Substitutions in a nanobody directed at PqqD

The target was coenzyme PQQ synthesis protein D (PqqD) from Synechococcales: MNSTPESCTYKRNPKAIFTDLDGETALFQSETCDYLILNSTGSEIWQLLKSPLTANEICDKLTDAYEVDPANCRSEVDAFLSIAIEKEVIQS

The starting nanobody was: EVQLVESGGGLVQAGESLRLSCAASGSISSIRGAGWYRQPPGKQREGVAAIISKDIILYAESVKGRFAISKANAKNTVYLQMNSLRPEDTAVYYCKVDDRYGTYWGQGTQVTVSS

A model of the two together, with the target as the first chain:
């Protein structure tokens, strides 16, 4: 086991392709032939994930960079990570 | 409120062609991305083809060279041309469309390919 359940680290799937779509990120998973168009929050999280991070680390970076409520930030981060795993554009 | 209506499905023999249409109605803005998905009997839904703004087009390996996705922006309609159909292409086909405000799904159209 490379990690415990309590320290899940998220990283980009190398098979996910991304491109700019009018200032937001479009992700594409070439094996599943599925796509995901990210909003501005999701696009920021994607940028942060050029290095593996936990959900807490993602939240810390967002709250350090923006004036956001930490509870709302964690909720949005969790929602993004859930969808991105389902679409197989990130790995845990 | 946006609604997607798929049409063009049906029963065909192997080797024949079908053209699926997905027409968006209501207050849809410009389409940013669209895709076709299918759910074979007893299996999970899988991606078939996608077209993203700036005309990036991708296909599942199993349909590459046989299927073609396109869109007609003036009609807010997405198409899937399906050639050289095989029994394993049998599925309910769904379209997905993204505009600036949301992601929308159709209710699906049945495609059945007999041997």
């Amino acid at each position: 086991m490379n990690s415990t359940p309590e320290s899940c680290t998220y990283k980009r799937n190398p098979k996910a392709i991304f491109t700019d779509l009018d200032g937001e990120t479009a992700l594409f998973q070439s094996e599943t032939c599925d796509y995901l168009i990210l909003n501005s929050t999701g696009s920021e999280i994607w940028q942060l994930l050029k290095s593996p991070l936990t959900a807490n680390e993602i939240c810390d970076k967002l709250t350090d960079a923006y004036e956001v409520d930490p509870a709302n930030c964690r909720s949005e981060v969790d929602a993004f990570l859930s969808i991105a795993i389902e679409k197989e554009v990130i790995q845990s | 409120e946006v609604q997607l209506v798929e049409s063009g499905g049906g029963l065909v023999q192997a080797g024949e062609s079908l053209r699926l249409s997905c027409a968006a109605s209501g207050s849809i803005s410009s389409i940013r991305g669209a895709g076709w998905y299918r759910q074979p009997p007893g299996k999970q839904r899988e991606g078939v083809a996608a077209i993203i703004s700036k005309d990036i087009i991708l296909y599942a390996e199993s349909v590459k060279g046989r299927f073609a996705i396109s869109k007609a922006n003036a009609k807010n309609t997405v198409y899937l041309q399906m050639n050289s159909l095989r029994p394993e292409d049998t599925a309910v086909y769904y379209c997905k469309v993204d505009d600036r405000y949301g992601t929308y799904w159709g209710q699906g159209t049945q495609v059945t390919v007999s041997s």

The site lay mainly on the target's strands, where hydrophobic L21, F28, Y35 and I37 sat among acidic D22, E24 and D34. The nanobody met it with all three CDR loops and part of its framework. Target Y35 was central, hydrogen-bonding with the backbone of binder G33 and A34 and with binder K96 and D98. Residues are numbered sequentially along each chain, without an antibody numbering scheme.

All structures and outcomes here are computer predictions, and none was measured. Each variant was compared with the parent, meaning the best design up to that point.

G35->S, in CDR1, ranked far lower than the parent. The binder's glycine had only grazed target Y35, and with serine the nanobody could no longer be placed reliably on the target. Glycine has no side chain, so this position may have had no room for even a small one.

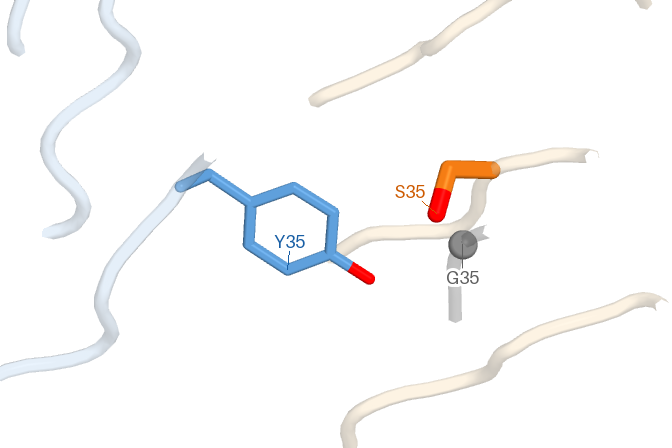
G35->S beside target Y35, with the old side chain in gray, the new one in orange and target residues in blue. Only one of the repeated predictions is pictured each time, with dashes for its possible hydrogen bonds; the text follows the consensus of the predictions, so the two can differ.

Together, A50->L and I52->T in CDR2 were predicted to impair binding severely. Binder A50 had rested against target Y35, and I52 against F28 and Y35, but the variant yielded no dependable complex. Leucine may have crowded these rings, or the smaller, polar threonine may have covered them poorly. The two effects could not be separated.

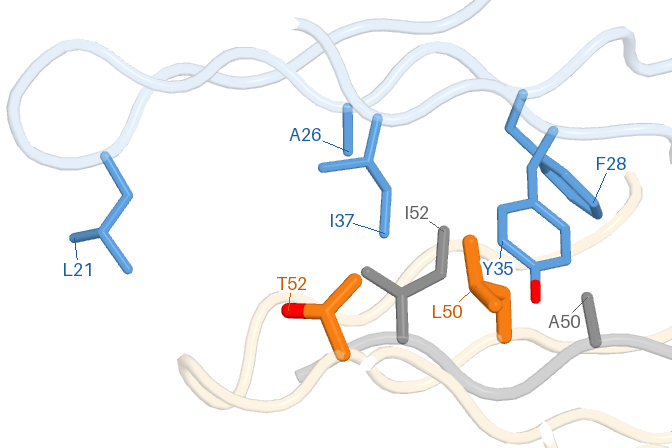
A50->L and I52->T with target L21, A26, F28, Y35 and I37.

The combination of R32->A in CDR1 and L58->Y in CDR2 ranked about level with the parent. The binder's arginine had lain against target L21 and I37 and formed a salt bridge with E24, whereas alanine only brushed I37. Binder D98 also lost its packing on I37. Tyrosine at 58 leaned on target F28, as leucine had. A level result could mean that neither substitution mattered or that they cancelled, and the parent was retained.

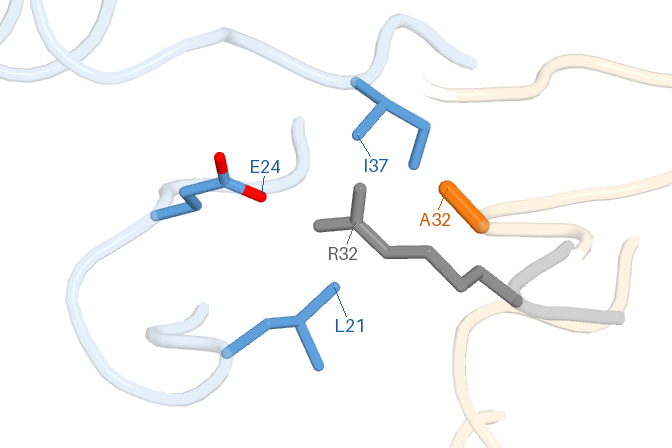
R32->A with target L21, E24 and I37.

With I52->P, predicted affinity was lower. Isoleucine had covered target F28 and Y35, and the proline variant had no reliable bound arrangement. Proline has less reach, restricts the backbone and lacks an amide hydrogen, so it may have disturbed both the packing and the shape of CDR2.

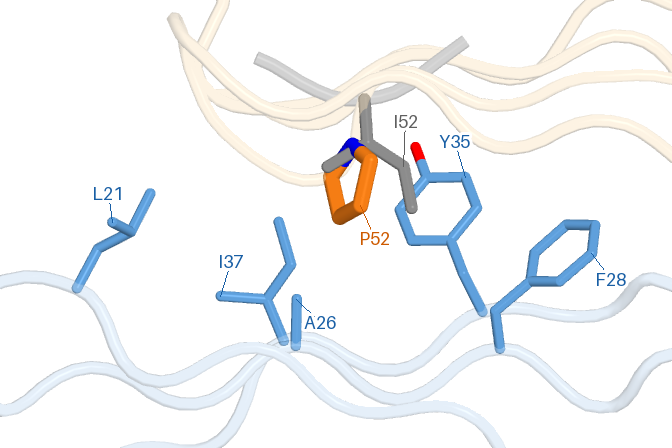
I52->P with target L21, A26, F28, Y35 and I37.

V97->W, in CDR3, ranked worse. Valine had made only glancing contact with target Y35, and the position of the tryptophan variant on the target was uncertain. The bulky ring may have displaced its binder neighbours K96 and D98, both of which held Y35.

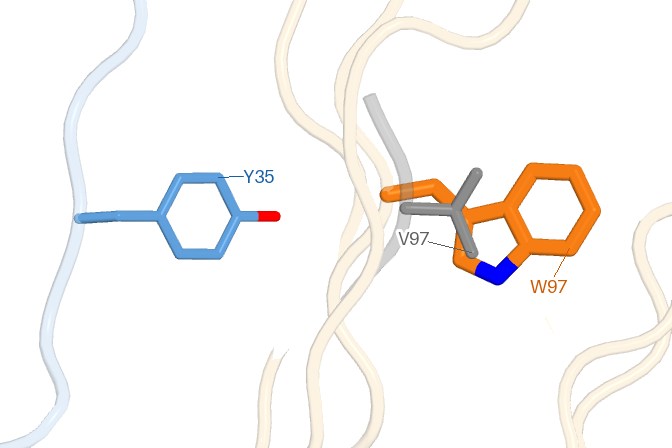
V97->W beside target Y35.

On its own, L58->Y made the modelled interaction stronger, and this variant became the parent. Both side chains lay against target F28, but a broad aromatic ring plausibly fitted it better. Packing on target L21 passed from binder R32 to I52, and binder D98 lost its contact with I37. Since the same tyrosine had brought no gain alongside R32->A, the alanine had probably cancelled its benefit.

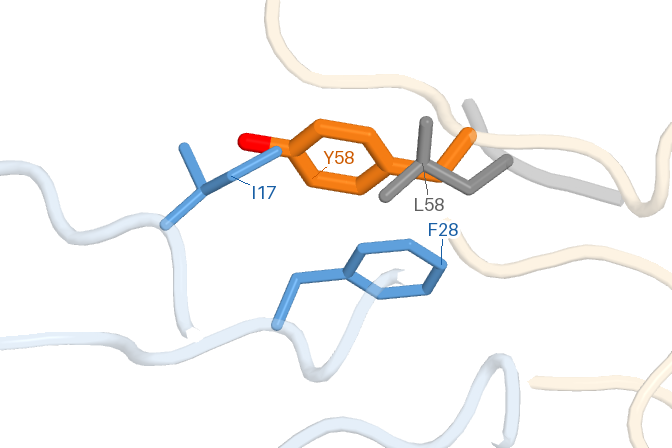
L58->Y with target I17 and F28.

S53->G, in CDR2, was predicted to improve binding and was carried forward with Y58. Serine had made no consistent contact, and glycine came only lightly against target L21. Binder R32 took back the packing on L21 from I52, and D98 regained target I37. The benefit was probably indirect, with glycine allowing the loop a backbone shape that suited the surrounding contacts.

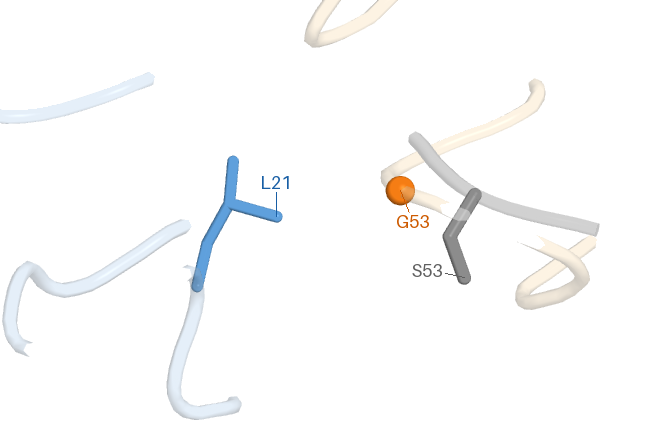
S53->G beside target L21.

Predicted affinity was much lower with Y58->I. In the current parent, the tyrosine spanned target I17 and F28, while isoleucine touched F28 and C33 and left I17. Binder I52 and I56 gained contact with F28, A50 lost it, and K96 lost its hydrogen bond to the backbone of target Y35. The shorter, branched side chain apparently could not replace the ring, and the interface shifted around it.

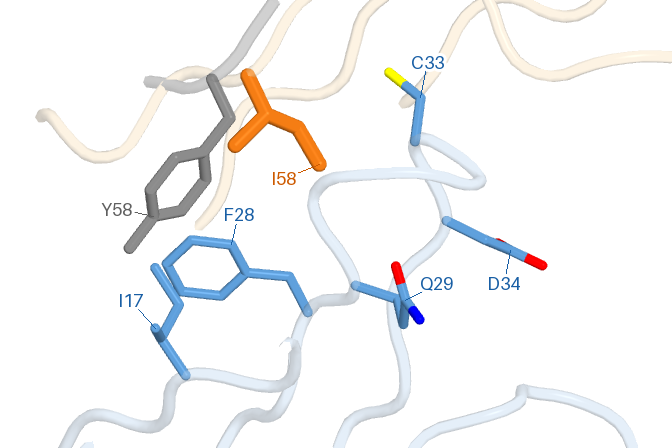
Y58->I with target I17, F28, Q29, C33 and D34.

Pairing I57->T with Y58->I also ranked below the parent. Neither residue at binder position 57 held a steady contact. Isoleucine at 58 again kept target F28 without I17, and binder K96 again lost its bond to the Y35 backbone, while D98 came away from target I37. The drop was smaller than with Y58->I alone, so threonine may have softened it, though the contacts did not show how.

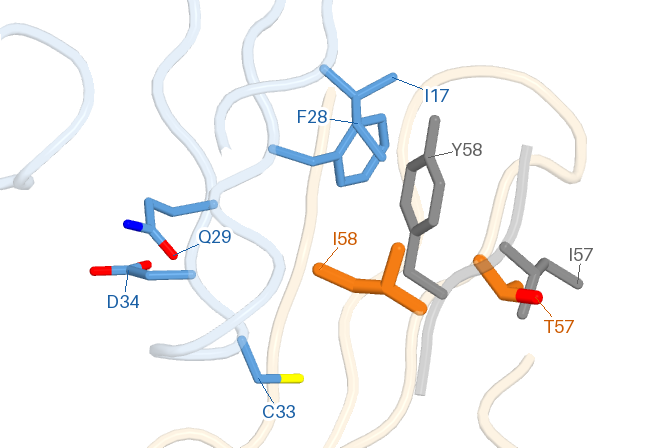
I57->T and Y58->I with target I17, F28, Q29, C33 and D34.

R32->S made the modelled interaction far weaker. Serine scarcely reached target L21 and I37 and formed no salt bridge with E24. Arginine offers a long hydrocarbon stem for packing and a charged tip for pairing with an acid, and losing both probably explained the size of the drop.

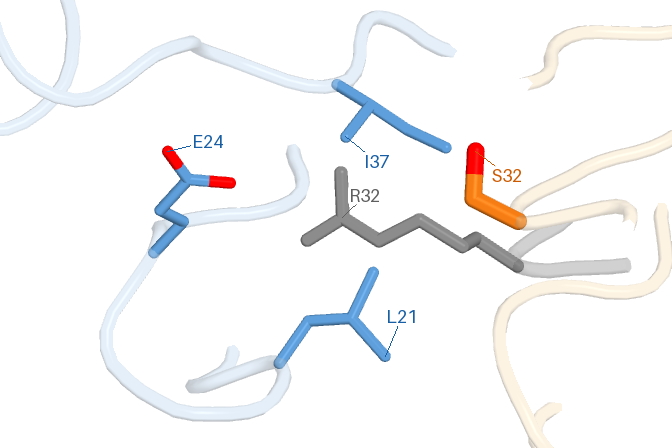
R32->S with target L21, E24 and I37.

R32->M ranked lower, though by less than serine had. Methionine preserved the packing on target L21 and I37 but had no charge to offer E24. This suggested that both parts of the arginine contributed.

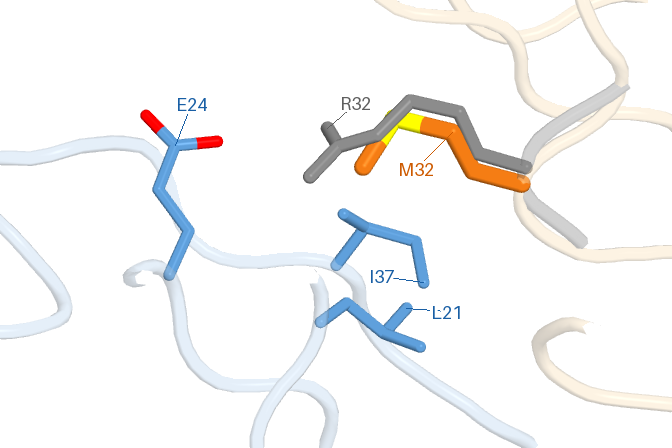
R32->M with target L21, E24 and I37.

For G35->M, the ranking was far worse. Where glycine had just skimmed target Y35, methionine pressed against C33, D34 and Y35, and binder I52 picked up F28. However, binder K96 lost its hydrogen bond to the Y35 backbone. As with serine, a side chain here seemed to obstruct the close approach of the two proteins, so added contact did not mean a better fit.

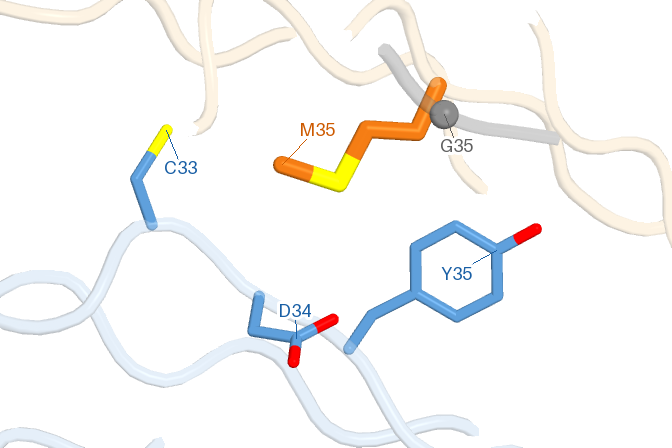
G35->M with target C33, D34 and Y35.

R32->I was predicted to impair binding. Isoleucine kept target I37, left L21 to binder I52 and could not pair with E24. Like methionine, it fared better than serine, consistent with a hydrophobic side chain doing only part of arginine's job.

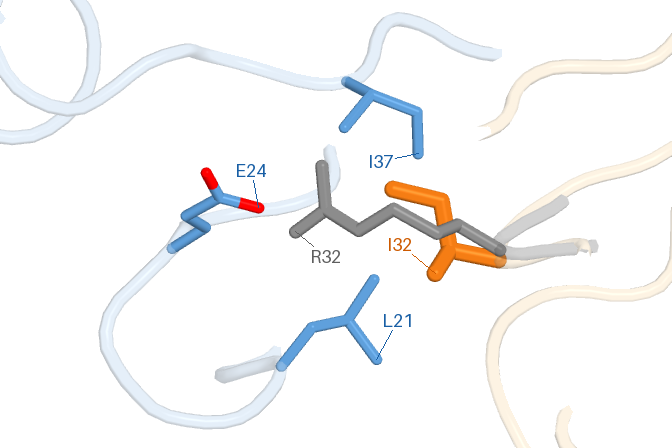
R32->I with target L21, E24 and I37.

The modelled interaction became weaker with A34->Q in CDR1. The hydrogen bond to target Y35 survived, as it came from the binder's backbone, but binder A50 lost its packing on target F28. Glutamine added no contact, and its larger, polar side chain may have unsettled the neighbouring structure.

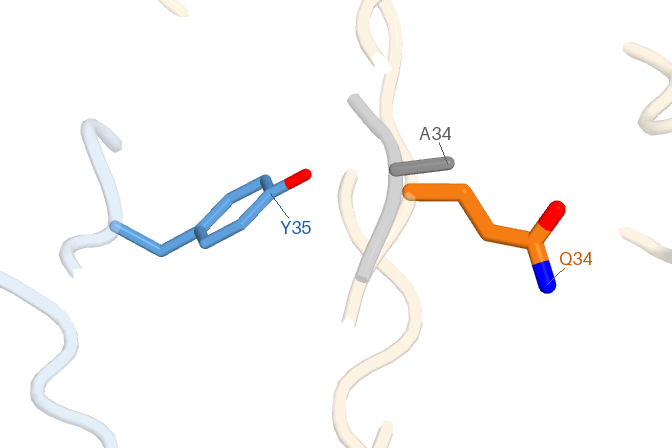
A34->Q beside target Y35.

Y59->F, in CDR2, left the ranking essentially unchanged, and the parent stayed. Tyrosine had barely met target C33, and phenylalanine had no lasting contact. Binder I52 gained target L21 and D98 lost I37, with no evident net effect. The hydroxyl group appeared dispensable.

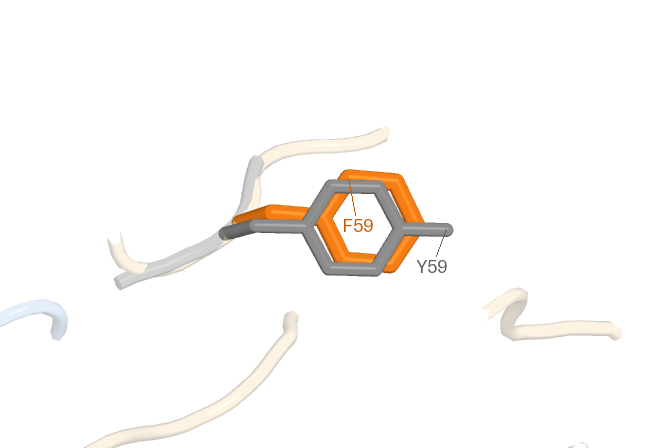
Y59->F, with no target residue close enough to be drawn.

With Y59->W, predicted affinity was about the same, and the substitution was not kept. Tryptophan grazed target C33 just as tyrosine had, so the larger ring evidently found nothing more to cover.

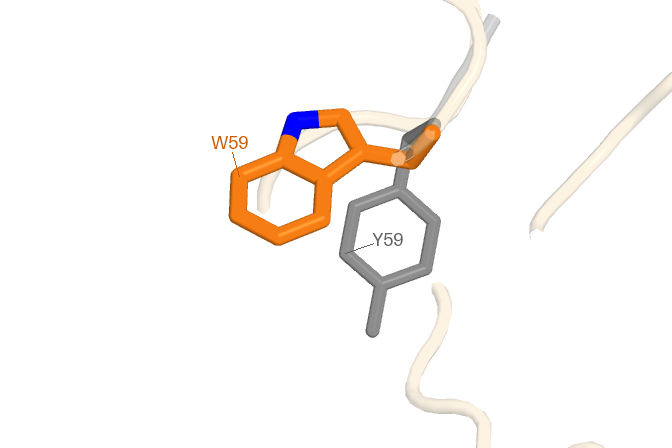
Y59->W, with no target residue near enough to show.

Y59->R ranked on a par with the parent and was also set aside. Arginine gave up the faint touch on target C33 and found no partner. Tolerance of both aromatic and charged residues suggested that this side chain lay largely outside the interface.

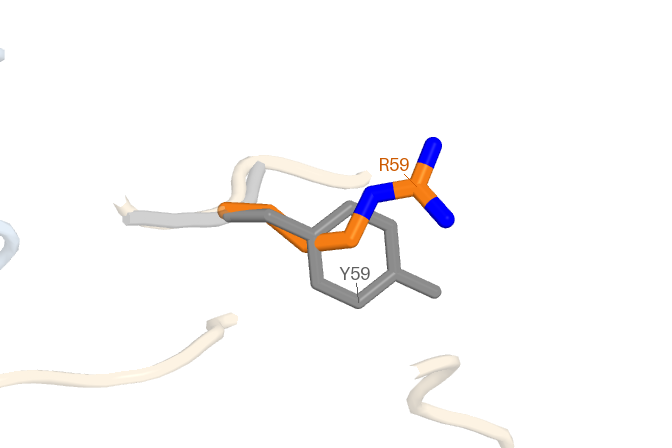
Y59->R, with no target residue within drawing range.

S30->R in CDR1, combined with I56->K in CDR2, ranked higher and became the parent. Serine had lacked a steady contact, whereas arginine formed a salt bridge with target D22. At 56, isoleucine's packing on target T19 dwindled to a light touch from lysine. The new bridge was a plausible source of the gain, and extra positive charge may have suited this acidic site generally, but neither substitution was tested alone.

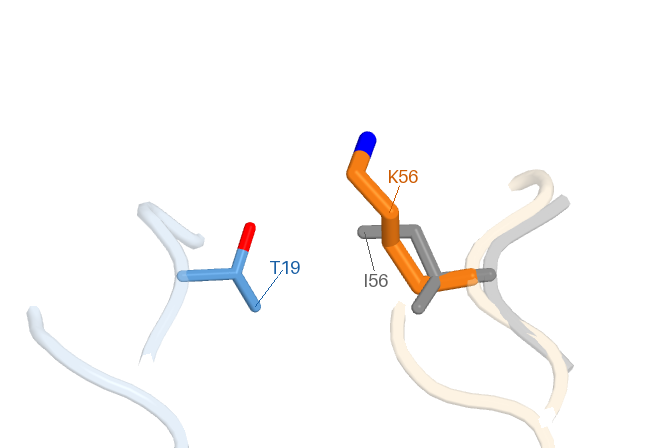
I56->K beside target T19.

The best design overall carried S30->R, S53->G, I56->K and L58->Y. It ranked far higher than the starting nanobody, and its interface was modelled with confidence. Its sequence was: EVQLVESGGGLVQAGESLRLSCAASGSISRIRGAGWYRQPPGKQREGVAAIIGKDKIYYAESVKGRFAISKANAKNTVYLQMNSLRPEDTAVYYCKVDDRYGTYWGQGTQVTVSS

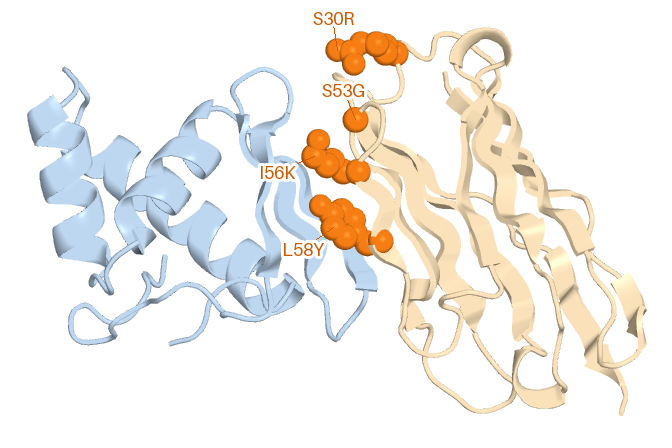
The whole final complex, with the target in pale blue, the binder in pale orange and the side chains that differ from the start as orange spheres.

For this target, the predictions favor a binder that fits closely around target Y35. In the best design, that fit came from the backbone of binder G33 and A34, the packing of I52, and both packing and hydrogen bonds from K96 and D98. Target D34 took a salt bridge from binder K96 and a hydrogen bond from framework Y37. These last two residues and D98 were never varied, so their importance is inferred from contacts alone.

Around this centre, the predictions favor tyrosine at binder position 58 to cover target I17 and F28, glycine at 53, and arginine at 32 to lie across target L21 and I37 while reaching E24. They also favor arginine at 30, facing target D22, and lysine at 56, though only as a tested pair. Binder position 59 accepted varied side chains without benefit. The changes to avoid are a side chain at binder 35, added bulk at 34 or 97, proline at 52, leucine at 50 together with threonine at 52, isoleucine at 58, and an uncharged residue at 32.